Interviewer: The target is a TonB C-terminal domain-containing protein from Flavobacteriaceae.

Target sequence: MKKAISVICILLFCSCNYFEKQKIHATDELIQERLDSLDTSTIDKYPIFNKDCEQLDHDLTAEKYCFITSLSTYIGNSLFENKLVLENELDTTFQVAIEISDSGKVTIISFTIDAILKENIPQIEQLVQQSIDQLPEVQPALKKIQSGELVPVKTHFIIPIRVVAKVTDN

Starting binder: MKIKDLVKEILEDQKEEAKKLKDKDEDPKYPALIIAYKNGKIYPLKLNVLFDKKTVKIKKFDANFLGDNFTDEEIKEVIEVVENA

The predicted pose of the binder on its target:
């Protein structure tokens, strides 16, 4: 029953100095439910994929951009290395919805890709999936709980990628 | 169309989108993949631009010109377009 350190197993900490903590722990379940409801909307540190993003602690907007740019660059480089040949000029955007677990595993939730882009690059989902499958676990997002501790949390991101294929002059 | 003109068109489009999203919780789209055909060959350029939502000016710019497929003059022209946006 050591695993029940939640509300019920808090009784295992019965000592005089810890009796007030047990009362606090009895309300901690309500706090945990509130933290769970907020974990995807407010975070204190974005995931880190690229070491260059590690030192942006005081600017969450810069952290988000650095993470998204790093992932977009990774996916884009993988797509470009396949030397795609398109039959038509196009200018369209697709979206990749991803989930990053609290352990840092990156998975694809869904794609939003118009028909014109799929017709021109029928393997686009497979190529993006292959690039994501090769990703190592990343540092997950962190959220500060009321105790002041930073805990890893699951997050979701939408990565929009604009594909522009044009004939240019020599 | 020269590559600098293509880049300028893309930046103008993204700047207009940033203006639309100025007061919303949505971020502007990220240009991640540009496939430019020059003399029958593919010359990929990846362009990422972040606009400041309040001023609608470029806050951060990142471009990836693969290999030696672009001349120094083409690269310089693209950088000038971005800097003047």

Designer: Every structure and binding outcome here comes from computation, not from measurement.

Interviewer: What does the first step, p.Ala32Ile/p.Phe61Trp, do to the binder?

Designer: Ala32 rests on target Ile161, while Phe61 has no lasting contact. The modelled interaction gets stronger, making this design the template for further mutations. Ile32 lies against target Arg162, and Trp61 finds no steady partner. Added bulk at 32 may help, though neither mutation is isolated.

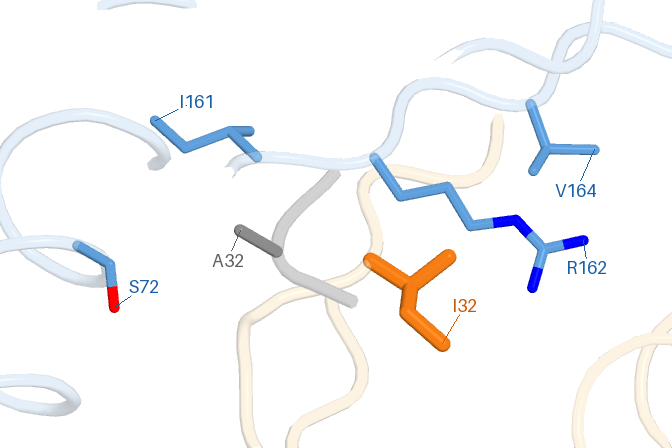
Binder p.Ala32Ile, old side chain gray and new orange, with target Ile161 and Arg162 in blue. In every panel, a dashed line is a polar contact in that particular model; the text goes by what most predictions agree on, which may be fewer bonds.

Interviewer: And p.Met1Leu/p.Leu66Arg?

Designer: Met1's backbone hydrogen-bonds to target Asp169, and Leu66 touches target Phe80. The predicted effect is neutral, so the template stays. Leu1 keeps the backbone bonds, and Arg66 still reaches Phe80, which may explain the tolerance.

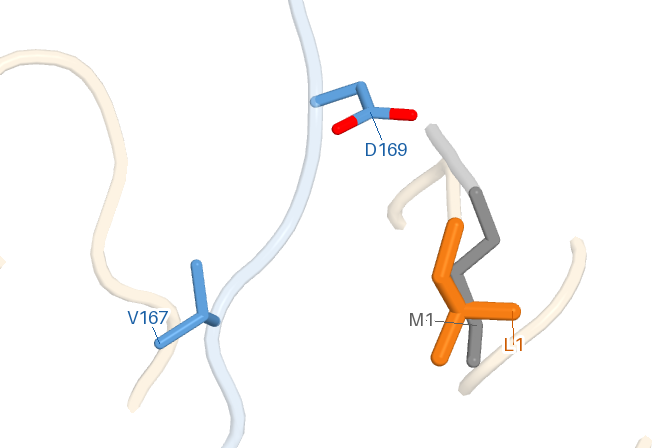
Binder p.Met1Leu with target Val167 and Asp169.

Interviewer: What about p.Leu6Glu/p.Ala36Glu?

Designer: Leu6, in the first helix, meets target Lys166; Ala36, in the first strand, grazes target Lys166 and Thr168. The predicted effect is strongly negative. No reliable bound arrangement emerges, so there are no contacts to explain it.

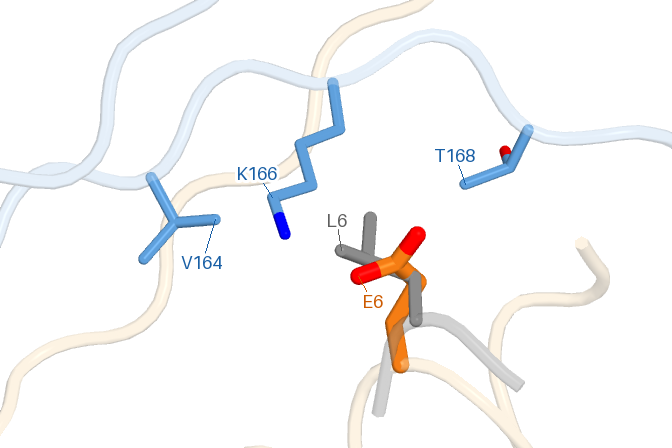
Binder p.Leu6Glu with target Val164, Lys166 and Thr168.

Interviewer: How does p.Leu33Phe/p.Pro44Ala fare?

Designer: Leu33 pairs with the target's strand and contacts its Gly76, Phe80, Ile161 and Val163; Pro44 also touches Phe80. The modelled interaction gets weaker. Phe33 loses Val163, while Ala44 keeps Phe80. The ring may fit less well here, or losing proline may loosen the binder's second strand.

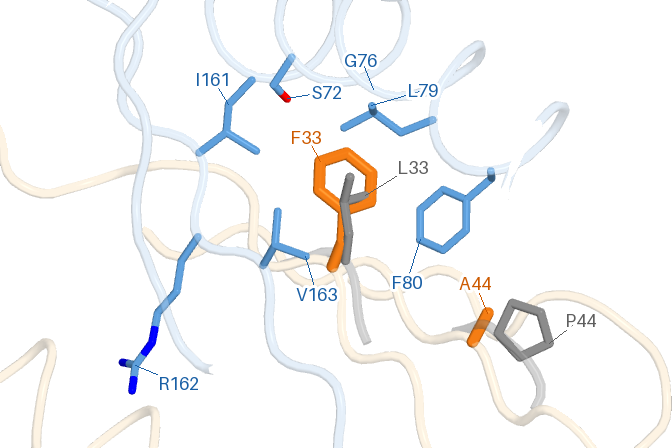
Binder p.Leu33Phe/p.Pro44Ala with target Phe80, Ile161 and Val163.

Interviewer: And p.Ile10Trp/p.Leu66Tyr?

Designer: Ile10 sits on target Val164, and Leu66 on target Phe80. This step makes the modelled interaction much weaker. Trp10 trades Val164 for target Arg162, Tyr66 adds target Asn77, and the binder's N-terminus loses some packing. The bulky tryptophan may displace the helix, but tyrosine could contribute.

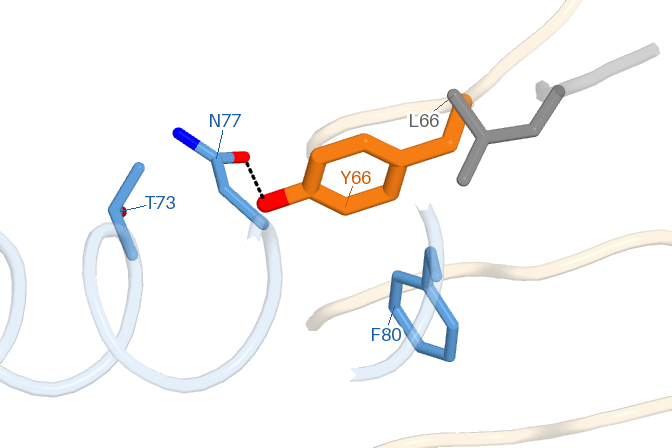
Binder p.Leu66Tyr with target Asn77 and Phe80.

Interviewer: What comes of p.Leu6Gln/p.Ile32Val?

Designer: Leu6 and Ile32 lean on target Lys166 and Arg162, respectively. The predicted effect is large and negative. Gln6 adds a hydrogen bond to the backbone of target Val167, and Val32 keeps Arg162, but binder Pro31 and Leu33 both lose target Ile161. The strand may be less well seated.

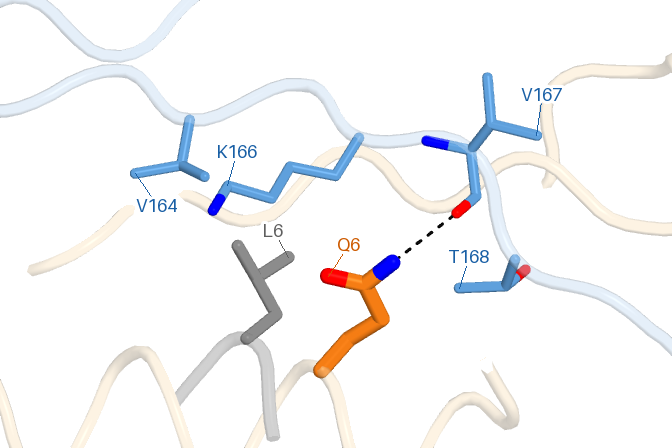
Binder p.Leu6Gln with target Lys166 and Val167.

Interviewer: And aromatics there, p.Leu6Tyr/p.Ile32Trp?

Designer: Starting from the same contacts, the modelled interaction again gets far weaker. Tyr6 bonds to the backbone of target Val167, and Trp32 stays on target Arg162. The same packing against target Ile161 disappears, suggesting a cost that the extra hydrogen bond cannot repay.

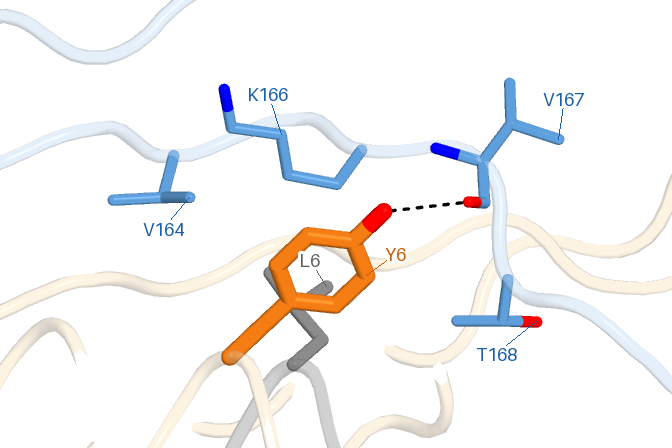
Binder p.Leu6Tyr with target Lys166, Val167 and Thr168.

Interviewer: What happens with p.Ile35Val/p.Ala36Glu/p.Ile42Ala?

Designer: Ile35 touches target Phe80 and Ala165 and shares backbone bonds with target Val164 and Lys166. Ala36 skims target Lys166 and Thr168, and Ile42 skims target Leu84 and Val85. The predicted effect is sharply negative. Glu36 hydrogen-bonds to Thr168, but Val35 retains only the Val164 bond. Frayed strand pairing is plausible, and Glu36 has now appeared in two large setbacks.

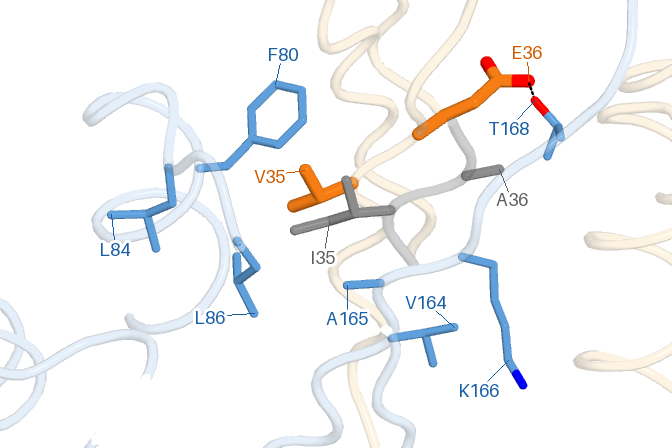
Binder p.Ile35Val/p.Ala36Glu with target Phe80, Ala165, Lys166 and Thr168.

Interviewer: And p.Tyr37Lys/p.Lys46Met?

Designer: Tyr37 touches target Val167 and hydrogen-bonds to target Leu86, Lys166 and Thr168; Lys46 bonds to target Asn77. The modelled interaction gets much stronger, and this becomes the template. Lys37 keeps its predecessor's hydrogen bonds, Met46 settles against target Ser72, and binder Tyr30 and Pro31 gain target Ile68. Closer packing along the target's helix is a likely reason, though the mutations share the credit.

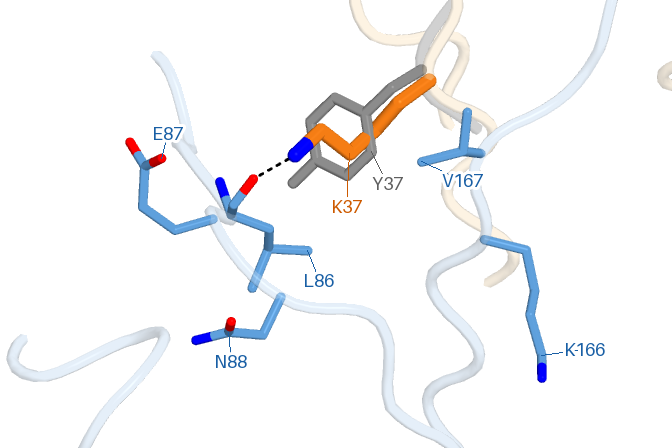
Binder p.Tyr37Lys with target Leu86, Lys166 and Val167, the old binder overlaid on the new pose.

Interviewer: What about p.Lys29Leu/p.Pro44Gly/p.Trp61Tyr?

Designer: Lys29 contacts target Thr93 and Pro160, Pro44 meets target Phe80, and Trp61 brushes target Tyr65. The predicted effect is positive, so all three mutations join the template. The binder shifts, losing Met1's bonds to target Asp169, while Leu29 lies against target Tyr65, Ile68 and Thr69. Gly44 and Tyr61 make only faint contact. Leucine probably suits that largely nonpolar patch, although its contribution is not isolated.

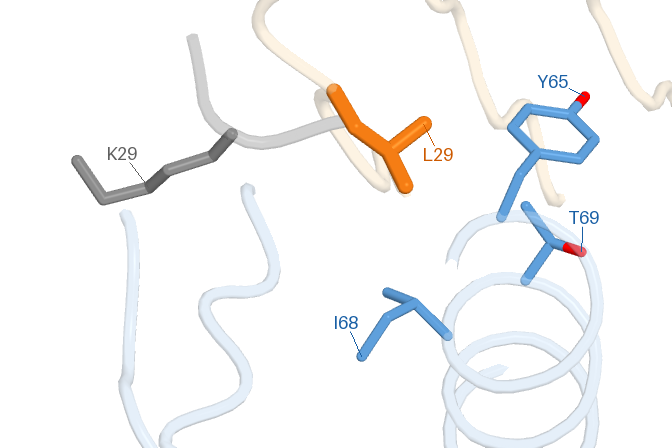
Binder p.Lys29Leu with target Tyr65, Ile68 and Thr69, the old binder overlaid on the new pose.

Interviewer: How does p.Leu29Lys/p.Asn39Lys/p.Met46Phe compare?

Designer: Leu29 covers that patch, Asn39's backbone bonds to target Asp169, and Met46 touches target Ser72 and Thr73. The modelled interaction weakens. Lys39 keeps the bond and Phe46 adds target Gly76 and Ile161, but Lys29 leaves the patch and sits near target Lys64. Lost packing and charge repulsion may outweigh the ring's gains.

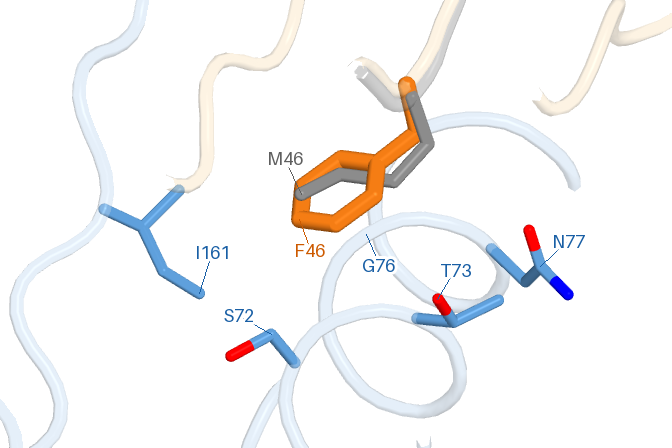
Binder p.Met46Phe with target Ser72, Thr73, Gly76 and Ile161.

Interviewer: And p.Ile32Val/p.Ile42Lys/p.Leu66Glu?

Designer: Ile32 rests on target Arg162; Ile42 and Leu66 share target Phe80, with Leu66 also touching target Asn77. A strongly negative effect is predicted. The pose moves, and although Val32 keeps Arg162 and Glu66 forms a salt bridge with target Lys83, both new charged residues leave Phe80. Uncovering that ring may be costly, though Val32 also featured in an earlier large loss.

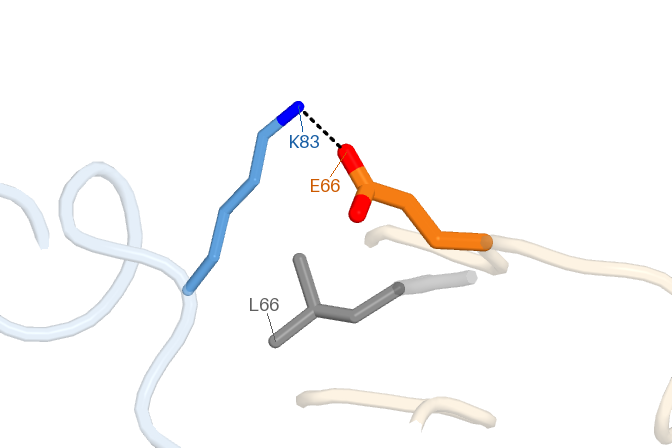
Binder p.Leu66Glu with target Lys83, the old binder overlaid on the new pose.

Interviewer: What does p.Leu33Phe/p.Asn64Gln do?

Designer: Leu33 now touches target Gly76 and Leu79, while Asn64 touches target Thr73 and hydrogen-bonds to target Asn77. The modelled interaction is about unchanged, and the template stands. Phe33 adds target Phe80, but Gln64 loses the hydrogen bond, so the two may cancel.

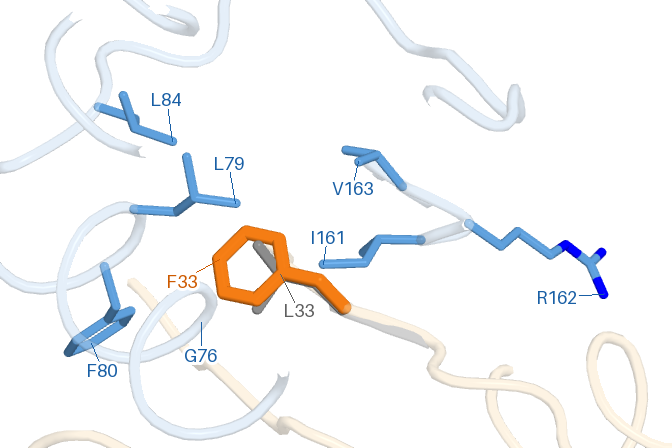
Binder p.Leu33Phe with target Gly76, Leu79 and Phe80.

Interviewer: And p.Asp13Val/p.Ile32Leu?

Designer: Asp13 forms a salt bridge with target Arg162 but sits near target Asp91; Ile32 also touches Arg162. This step is neutral in the predictions and is not kept. Both new side chains lie against Arg162. Relief from repulsion may offset the lost bridge.

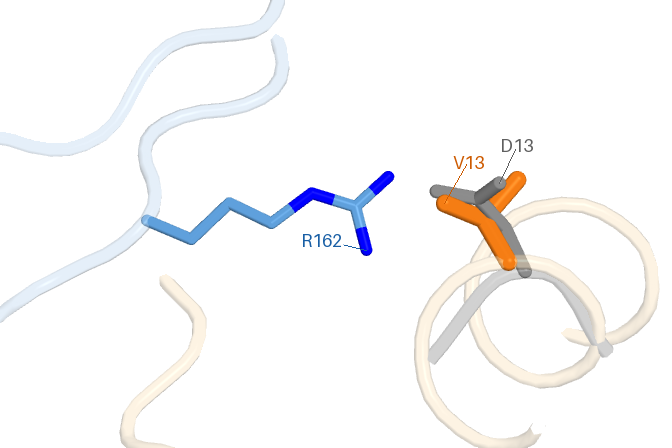
Binder p.Asp13Val with target Arg162.

Interviewer: What about p.Leu6Phe/p.Lys37Val/p.Leu50Ile?

Designer: Leu6 touches target Lys166 and Thr168, Lys37 pairs with their backbone, and Leu50 meets target Tyr65. The modelled interaction holds steady, as does the template. Phe6 contacts target Val164 and Lys166, Val37 preserves the pairing, and Ile50 keeps Tyr65. Position 37 seems to work mainly through its backbone.

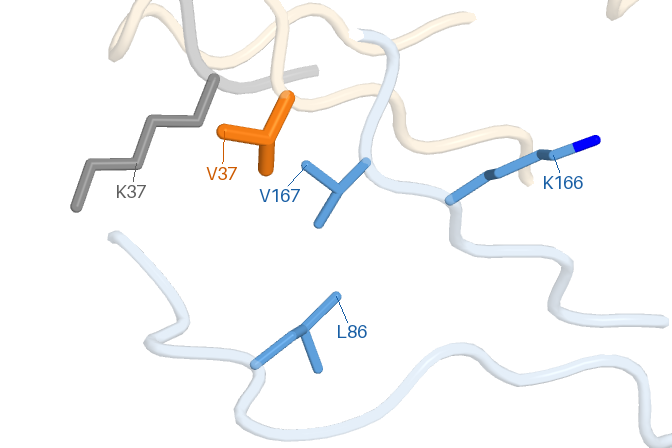
Binder p.Lys37Val with target Leu86, Lys166 and Val167.

Interviewer: And p.Lys38Tyr/p.Asp62Asn/p.Leu66Phe?

Designer: Lys38 grazes target Thr168 and Asp169, Asp62's backbone bonds to target Tyr65, and Leu66 touches target Asn77 and Phe80. Little change is predicted, so nothing carries forward. Tyr38 rests on Thr168, Asn62 keeps the bond, and Phe66 adds target Thr73 and Gly76. Binder Ile35 and Ile42 lose some packing, perhaps balancing those gains.

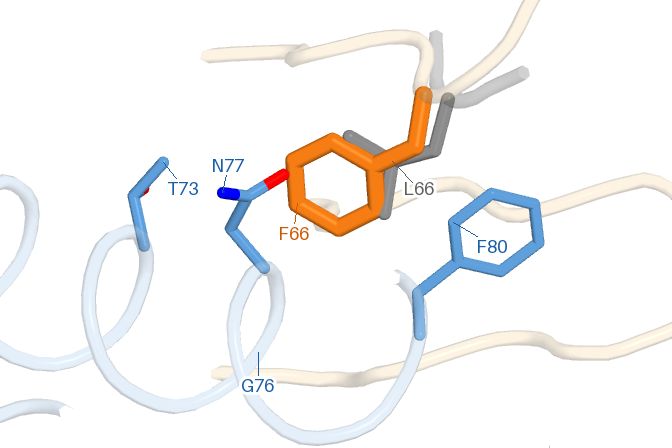
Binder p.Leu66Phe with target Thr73, Gly76, Asn77 and Phe80.

Interviewer: How does p.Leu6Gly/p.Ala36Ser fare?

Designer: Leu6 lies on target Lys166 and Thr168, and Ala36 just reaches Lys166. The predicted effect is neutral, leaving the template alone. Ser36 remains marginal and Gly6 loses contact, but binder Glu9 and Ile10 engage Lys166, possibly compensating. Leu6 appears dispensable here, so the earlier losses cannot simply be blamed on removing it.

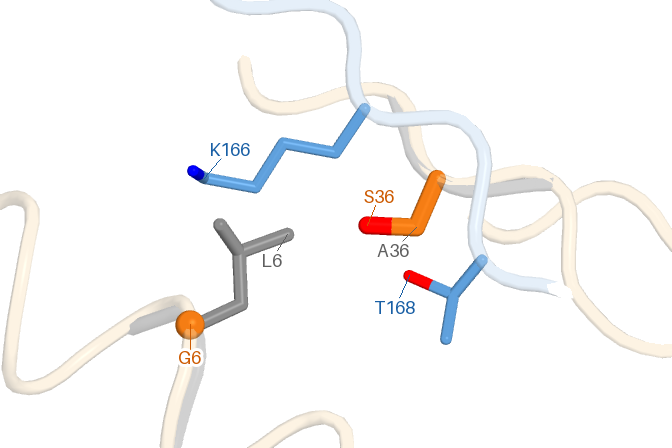
Binder p.Leu6Gly/p.Ala36Ser with target Lys166 and Thr168.

Interviewer: And p.Asp13Lys/p.Ile42Tyr?

Designer: Asp13 sits by target Arg162 and Asp91, and Ile42 on target Phe80. The modelled interaction stays about the same, and the template remains. Lys13 bridges to Asp91 but faces Arg162, apparently swapping one attraction and repulsion for another. Tyr42 keeps Phe80 and adds target Lys83.

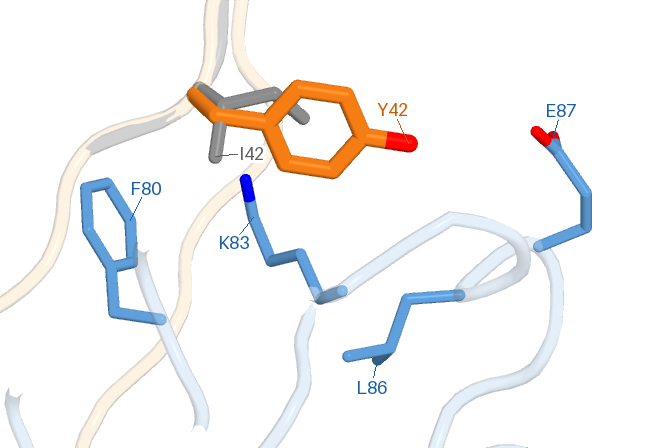
Binder p.Ile42Tyr with target Phe80 and Lys83.

Interviewer: Which design comes out best overall?

Designer: The one carrying p.Lys29Leu/p.Ala32Ile/p.Tyr37Lys/p.Pro44Gly/p.Lys46Met/p.Phe61Tyr, whose modelled interaction is much stronger than the starting binder's.

Final sequence: MKIKDLVKEILEDQKEEAKKLKDKDEDPLYPILIIAKKNGKIYGLMLNVLFDKKTVKIKKYDANFLGDNFTDEEIKEVIEVVENA

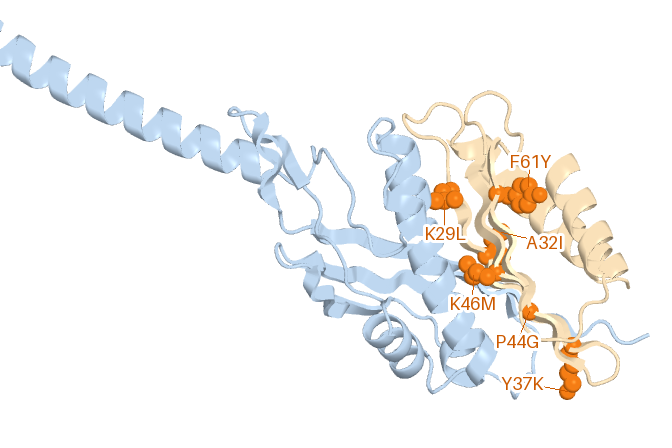
The final complex, target pale blue and binder pale orange, with side chains that differ from the start as orange spheres.

Interviewer: What does this target want from a binder?

Designer: The predictions favor a strand whose backbone, at binder positions 31, 33, 35 and 37, pairs with target Arg162 through Thr168. Along it, they favor isoleucine or leucine at 32, isoleucine at 35 and a small residue at 36.

Against the target's helix, they favor nonpolar side chains: binder Leu29 on target Tyr65 and Ile68, Met46 on target Ser72 and Thr73, and residues at 42 and 66 that cover target Phe80. Binder Asn48 and Asn64 add hydrogen bonds to that helix, while position 13 tolerates either charge.

Changes to avoid in the binder, each seen only alongside others, include lysine at 29, valine or tryptophan at 32, glutamate at 36, tryptophan at 10, and charges at 42 and 66 that leave target Phe80. In these models, an added hydrogen bond or salt bridge does not reliably make up for lost packing or strand pairing.